The surface that this binder covers is a stretch of exposed strands with a helix alongside, hydrophobic in the middle and edged with charged and polar side chains. It belongs to a CYTH domain-containing protein from Eubacteriales. The binder is a 67-residue minibinder that lays two helices across it. Every structure and binding effect described here is computed, and none has been measured.

Target sequence: MEIERKFLVKSCPSDIEKYSFISMEQTYISTSPTIRLRRENEKFVLTVKGSGLLSREEFELEITKEQYDNLILKRETPFVVKKRYKIPLYDNLVAELDVYDGELKGLKTVEVEFNTESEANGFVSPSWFGEDVTMDRRYKNTSLSIYGIPK

Starting binder sequence: GSDEELEELKRQKAFVDAKIQEVLERHKNKDSDAEELMRDLAKVLNEYFERKAKLIKARKRRRRRRR

This is the structural model for those sequences.
């Protein structure tokens, strides 16, 4: 089960380049249901998410580069390209700051994953987080891949 | 106890990983369309998600009874 909140970024930390990042590219074989192929540096991952309930089942499987290269031929979306930085927050929470590139260049989002809905609802965002877009479907990665940065 | 349900979840994940790998191999050298791949994946994963939900539910009930 995945419980997360998503925000736009008001101001990127000036020292972001001191943090390590994962280079990501991802595409979708299907957006409903979500079937995602993602490269994370040298790791390749197939992700399938369950029905569209708030708490969604998730299946992840590491696949080979050969499998990835074959599967992306069945993609139905453009690639989303981004760098993901993991920035520690309070209470062992981690901010996943995504800096997009390619056709989404200029977009930055930050996500935080929680163990419970109570923790998610009680989360106090740092000052550098901007608008909460958790419930804004336009900022889901499937929508971003098809429609680009919302206006 | 709860460790038994957790170990069963791990065994089910390993089994499903293997089944999904078989699906991917069948689609490796074909010009099969994405719909065939989606249907094959969904068949395996719907069963997995259903079993996983039952195990999590059973674990919650057992933990509540241990008082």
């Amino acid at each position: 089960m995945e419980i997360e909140r998503k925000f736009l970024v008001k101001s990127c930390p000036s020292d972001i380049e001191k943090y390590s990042f994962i280079s990501m590219e991802q595409t979708y074989i299907s957006t409903s249901p979500t079937i995602r192929l993602r490269r994370e540096n040298e790791k390749f991952v197939l992700t399938v998410k369950g029905s569209g309930l708030l708490s969604r089942e998730e299946f992840e499987l590491e696949i080979t580069k050969e499998q990835y290269d074959n599967l992306i031929l069945k993609r139905e979306t453009p690639f989303v390209v981004k760098k993901r930085y993991k920035i520690p927050l309070y209470d062992n929470l981690v901010a996943e700051l995504d800096v997009y590139d390619g056709e989404l260049k200029g977009l930055k989002t930050v996500e935080v994953e929680f163990n419970t809905e109570s923790e998610a609802n009680g989360f106090v965002s740092p000052s550098w987080f901007g608008e909460d877009v958790t419930m804004d479907r336009r900022y889901k990665n499937t929508s971003l891949s098809i429609y680009g940065i919302p206006k | 106890g709860s460790d038994e349900e957790l170990e069963e979840l791990k065994r089910q994940k390993a089994f499903v990983d293997a089944k999904i790998q078989e699906v991917l191999e069948r689609h490796k050298n074909k010009d099969s369309d994405a719909e065939e791949l989606m249907r094959d994946l969904a068949k395996v994963l719907n069963e997995y998600f259903e079993r996983k939900a039952k195990l999590i539910k059973a674990r919650k009930r057992r933990r509540r009874r241990r008082r």

At the start, the binder's first helix runs over target F59 and L61 and on to Q67, N70 and L71 in the target's helix. Its second helix comes back past target K74, S30, I35 and V48 to reach F59 and E57. Each mutant carries one or more edits to the binder and is compared with the running best, which is initially the starting design.

The first mutant carries H27->Y, near the end of the first helix, where the histidine only grazes target N70 and K74. The edit is predicted to be very harmful. The model cannot place this binder with confidence, so there are no new contacts to interpret. The larger ring may be hard to accommodate, but that is a guess.

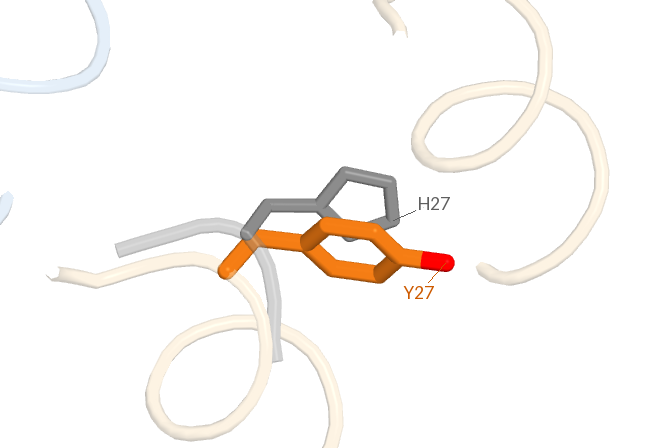
H27->Y, with the old side chain in gray and the new one in orange; target residues, blue in these close-ups, are too distant to be drawn here. Only one of the repeated predictions is pictured each time, with dashes for its possible hydrogen bonds; the text counts only contacts that most of the models share.

The next mutant combines A34->S and F49->M in the second helix. Binder A34 brushes target I29 and K74, while F49 lies against target G50, E57, E58 and F59. Predicted binding is greatly reduced. The serine hardly reaches K74, and the methionine keeps only E57. Losing a broad aromatic face is a plausible cause, although the two edits cannot be separated.

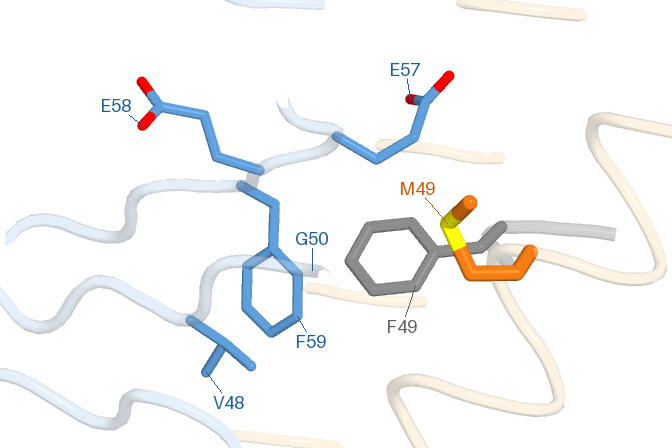
F49->M beside target V48, G50, E57, E58 and F59.

D17->S shortens a first-helix side chain that rests on target L61. This mutant is far inferior by the score. The serine makes only glancing contact with target F59 and L61, binder K13 loses its hydrogen bond to the backbone of target E60, and binder L41 leaves target I35. The aspartate may help position K13, one helical turn away, as well as covering L61.

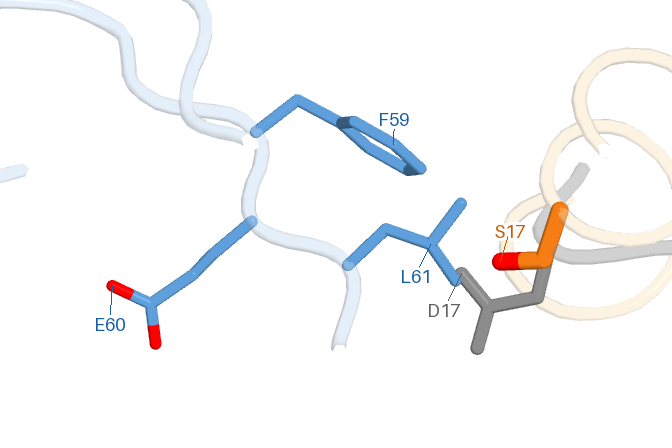
D17->S near target F59, E60 and L61.

M38->R puts a positive charge in the second helix, where methionine sits against target S30 and I35. The edit is computed to be favorable, and this mutant becomes the running best. The arginine still lies on S30, and it adds a hydrogen bond to the backbone of target I29 and a salt bridge with target E76. A long side chain with a charged tip seems to suit this polar rim. Binder S32 also gains a hydrogen bond to target K74, while binder K28 loses its salt bridge with target E66, but both shifts occur in the two preceding mutants too and are unlikely to explain the gain.

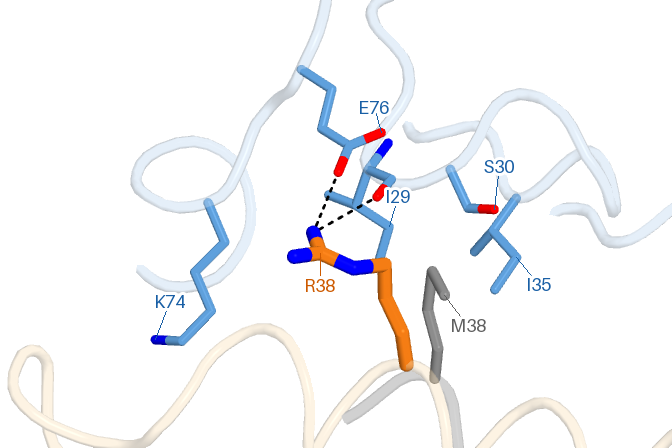
M38->R among target I29, S30, I35, K74 and E76.

With R38 in place, K13->R is paired with D33->S. Binder K13 leans on target F59 and hydrogen-bonds to the backbone of E60, and D33, in the loop between the helices, skims target K74. Predicted binding is essentially unchanged, so neither edit is kept. Arginine reproduces the lysine's interactions and serine stays as peripheral as the aspartate, with small gains and losses elsewhere.

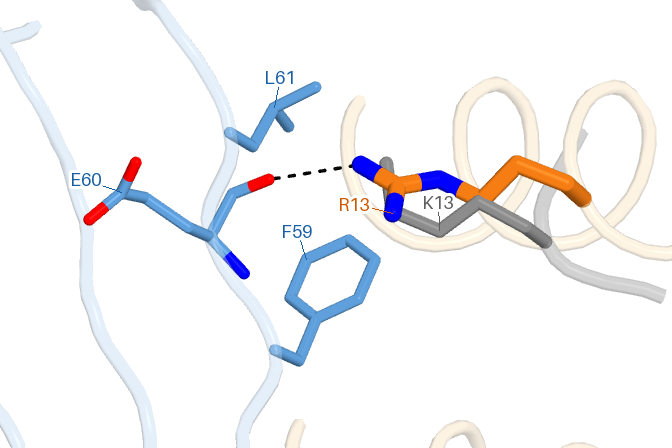
K13->R beside target F59, E60 and L61.

D17->E keeps the charge of the aspartate resting on target L61 and lengthens it by one carbon. The mutant is less likely to bind, by the model. Glutamate touches both target F59 and L61, yet binder K13 loses its hold on F59 and the E60 backbone. Both replacements for D17 cost that backbone hydrogen bond, which suggests that the aspartate's exact geometry supports its neighbor.

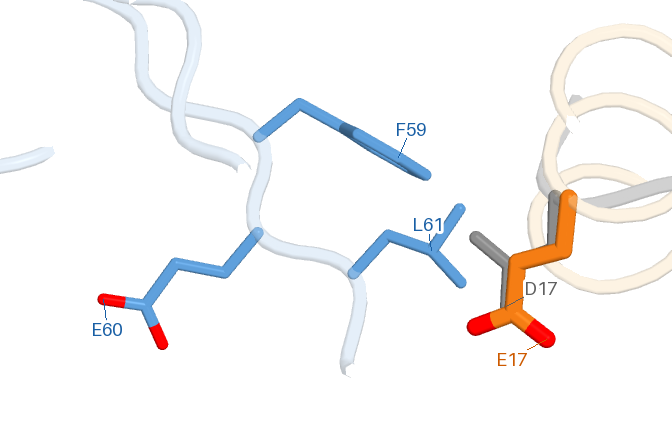
D17->E with target F59, E60 and L61.

K13->E and Y48->K together alter residues from both helices that touch target F59, with K13 also bonding to the E60 backbone. The pair is predicted to be harmful. Binder E13 finds no lasting contact. Binder K48 forms a salt bridge with target E57 and a hydrogen bond to the backbone of E58, but binder F49 pulls away from target V48, E58 and F59. The new polar contacts apparently do not make up for uncovering F59, though neither edit can be blamed alone.

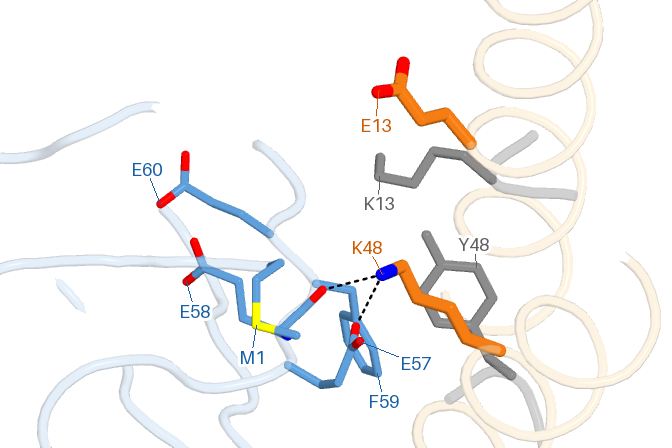
Y48->K and K13->E near target M1, E57, E58, F59 and E60.

Y48->H, on its own, puts a smaller and more polar ring where tyrosine packs against target F59. This edit is computed to be unfavorable. Histidine scarcely reaches F59, and binder Q21 slips off target L61. As with the lysine mutant, the likely lesson is that F59 is better covered by a large aromatic side chain here.

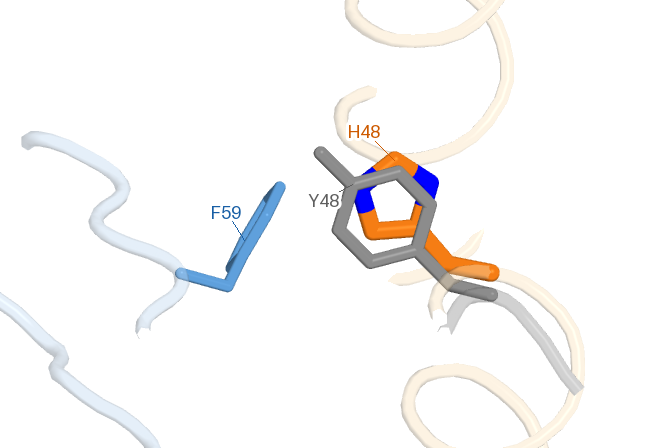
Y48->H next to target F59.

R59->I changes a residue far along the binder's second helix that has no persistent contact with the target. The edit is predicted to be harmless, but it brings no gain and is not kept. Isoleucine stays clear of the target too, and binder F49 loses a contact with target V48 at no evident cost. This position probably lies too far from the interface for its chemistry to matter much.

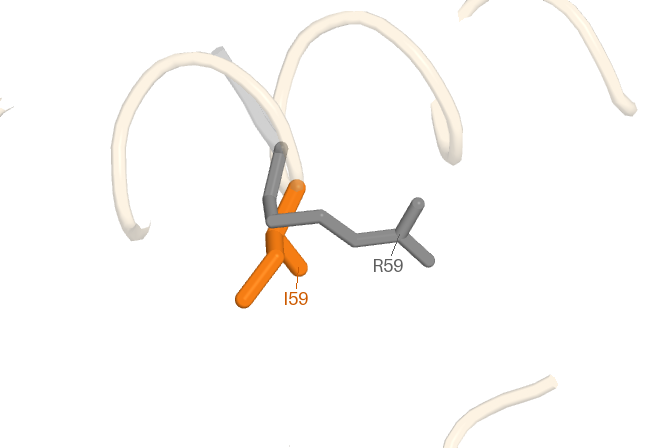
R59->I, with no target residue near enough to be drawn.

I20->V and L45->A trim a hydrophobic side chain on each helix. Binder I20 sits on target F59 and L61, and L45 on target V48 and F59. Predicted binding is improved, and the mutant becomes the running best, carrying both edits along with R38. Valine keeps both of the isoleucine's partners, alanine keeps only V48, and binder F49 shifts from target V48 to K49. Less bulk may let the helices settle more comfortably on the strands, but the contacts do not clearly explain the gain, and it cannot be assigned to either edit.

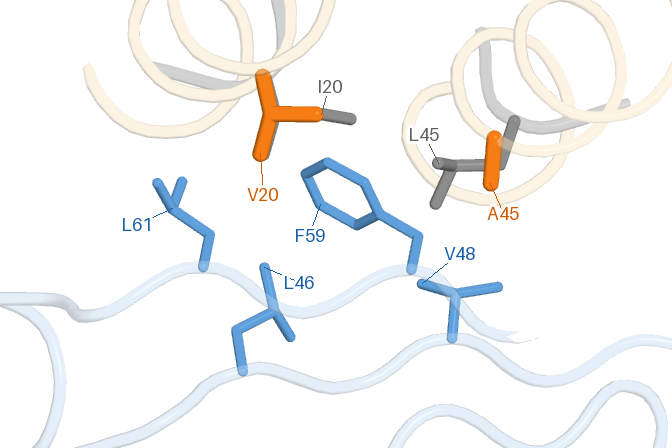
I20->V and L45->A over target L46, V48, F59 and L61.

K13->R now appears alone, replacing the lysine that touches target F59 and the E60 backbone. The mutant is level with the running best by the score and is set aside. Arginine makes the same contacts, while binder L37 picks up target L71 and binder F49 lets go of target K49. Either long, basic side chain seems able to lie along the ring and donate a hydrogen bond from its tip.

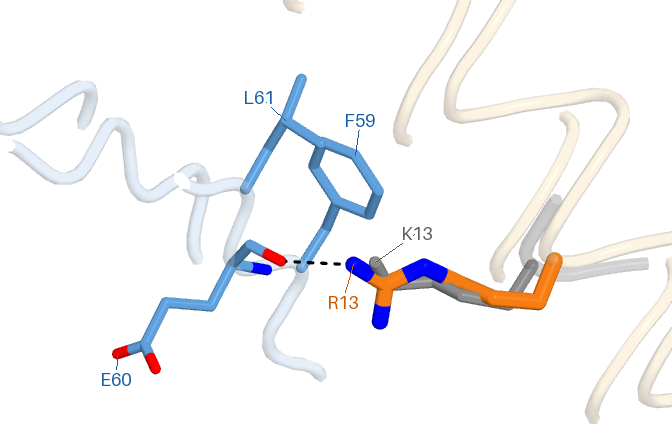
K13->R with target F59, E60 and L61.

N29->G removes a side chain from the binder's loop, where asparagine lightly touches target N70 and K74. Predicted binding is unchanged, and the running best stands. Glycine has the same faint contacts, so the asparagine side chain probably contributes little.

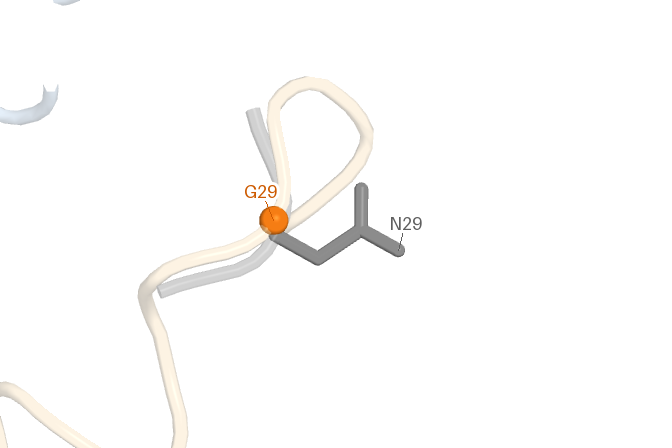
N29->G, with no target residue within drawing range.

Another mutant joins K13->R and N29->G, at the lysine on target F59 and E60 and the asparagine near target N70 and K74. The combination is computed to be neutral and is not carried forward. Arginine again stands in for lysine. The backbone of G29 now hydrogen-bonds to target N70 and K74, but binder K28 loses its own backbone bond to N70, and binder F49 leaves target K49. The loop appears to be exchanging one set of bonds for another of similar worth.

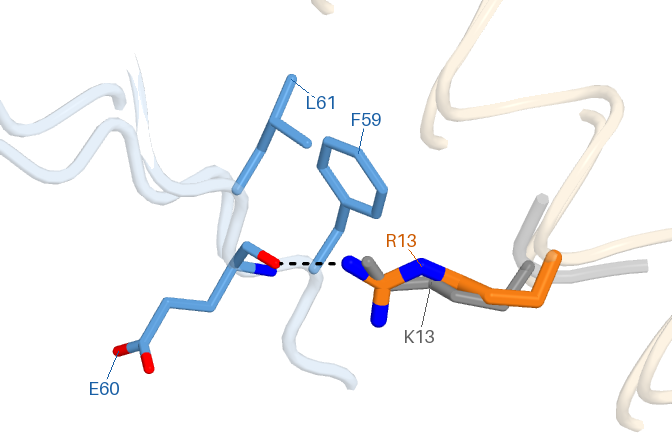
K13->R alongside target F59, E60 and L61.

E35->R reverses the charge of a second-helix glutamate that sits close to target E76, another negative residue. By the model, this mutant is about as likely to bind as the running best, which stays. The like-charge pairing disappears, but the arginine forms no stable contact, and binder R38 loses a hydrogen bond to the backbone of target K74. The repulsion may be mild at this exposed edge, or its relief may be offset by the lost bond.

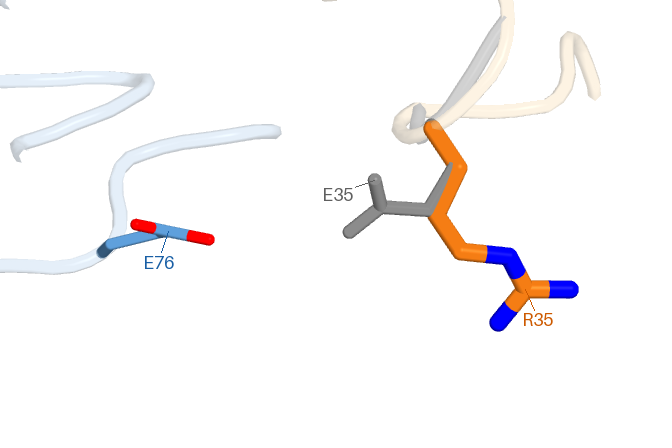
E35->R near target E76.

L24->I swaps in an isomer for the first-helix leucine that rests against target L71. The edit is predicted to be harmless, with no advantage, and leucine is retained. Isoleucine touches target Q67 as well as L71, binder L37 reaches target I29 and L71, and binder F49 loses target K49. Either aliphatic shape seems to cover L71 adequately, and the added contacts do not raise predicted binding.

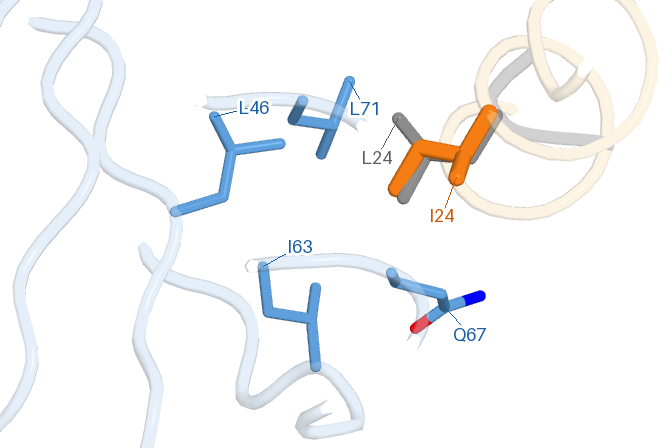
L24->I among target L46, I63, Q67 and L71.

L24->Y and A34->T enlarge two residues facing the target's helix, the leucine on target L71 and the alanine that now packs against target K74. Predicted binding is sharply reduced. Tyrosine lies on Q67 and L71 and hydrogen-bonds to N70, while threonine only skims K74. Binder H27 and K28 lose their backbone bonds to target N70, and R38 loses its bond to the K74 backbone. The extra bulk may push this end of the binder away, though either edit could be responsible.

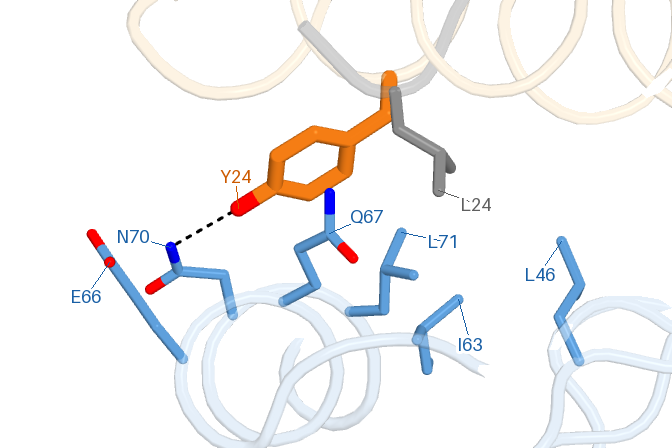
L24->Y with target L46, I63, E66, Q67, N70 and L71.

F15->L, at a first-helix position with no regular target contact, comes with N29->G, at the loop residue that grazes target N70 and K74. The score rates this mutant neither superior nor inferior, and both edits are dropped. Leucine stays off the target, and the glycine backbone bonds to target K74. Binder H27 and K28 lose their backbone bonds to target N70, and binder F49 leaves target K49. Since the N70 bonds can go without a penalty here, their loss alone is unlikely to explain the previous mutant.

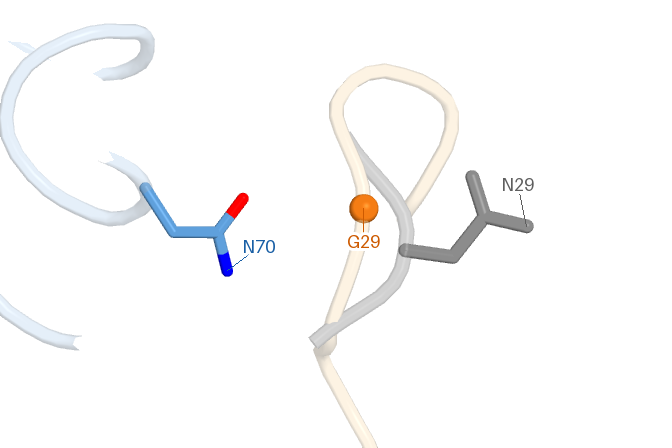
N29->G near target N70.

V20->Y and S32->E replace the valine on target F59 and L61 and the loop serine that hydrogen-bonds to target K74. The pair is computed to be strongly unfavorable. Tyrosine spreads over target L46, V48, F59 and L61, while glutamate makes no lasting contact despite the nearby lysine. Binder Q21 loses target L61, and H27 loses its bond to target N70. Crowding at position 20 would fit the earlier gain with smaller side chains, but the missing serine bond may matter too.

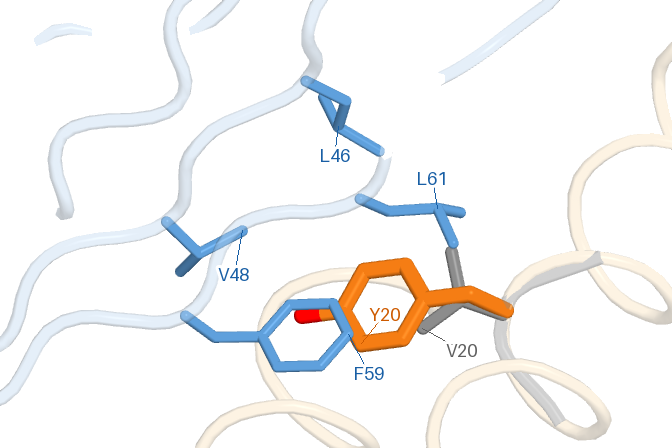
V20->Y over target L46, V48, F59 and L61.

K13->R is combined with F49->R. The lysine touches target F59 and the E60 backbone, and the phenylalanine spans target K49, E57, E58 and F59. This mutant is much less likely to bind, by the model. R13 keeps the lysine's contacts, but R49 gives up all of the ring's partners for contact with target G50 and a hydrogen bond to target S55. Because K13->R alone is neutral, F49->R is the likely cause. As with methionine, a flexible chain seems a poor substitute for the flat ring.

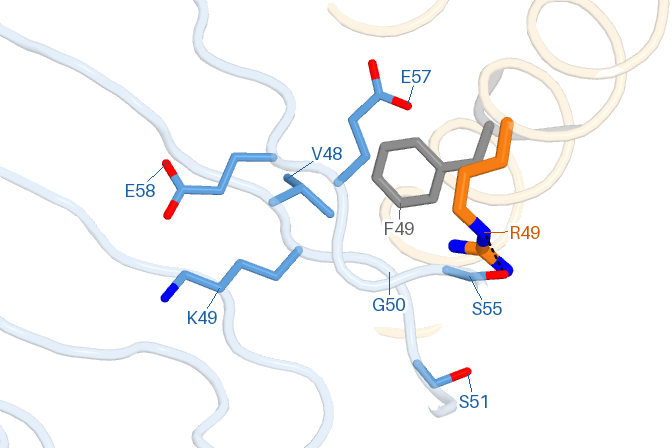
F49->R among target V48, K49, G50, S51, S55, E57 and E58.

The overall best design carries I20->V, M38->R and L45->A. It is far superior to the start by the score, and its interface is predicted with confidence.

Final binder sequence: GSDEELEELKRQKAFVDAKVQEVLERHKNKDSDAEELRRDLAKVANEYFERKAKLIKARKRRRRRRR

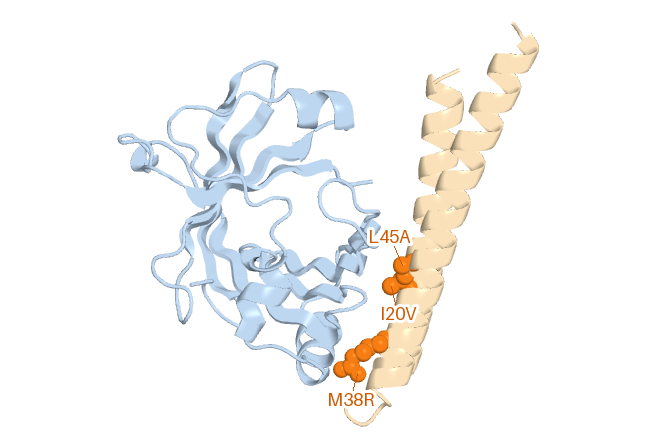
The final complex, with the target in pale blue, the binder in pale orange and the side chains that differ from the start as orange spheres.

The predictions favor a binder that covers target F59 and L61 closely without crowding them. Aromatic rings at binder positions 48 and 49 carry one side of this patch, and every mutant that replaces either has reduced predicted binding. On the other side, the model prefers aspartate at 17 to serine or glutamate, and accepts lysine or arginine at 13 to reach the target E60 backbone. Between them, it favors the smaller pairing of valine at 20 and alanine at 45.

At the rim, the predictions favor arginine at binder position 38, where it can pair with target E76 and bond to nearby backbone, and either leucine or isoleucine at 24 against target L71. Serine at 32 and alanine at 34 are best left beside target K74, although neither is tested alone. The changes tried at binder positions 15, 29, 33, 35 and 59 make little predicted difference. The model argues against tyrosine at 27 and, less certainly because other edits accompany it, at 20 and 24. It also argues against trading aromatic cover of F59 for new polar contacts.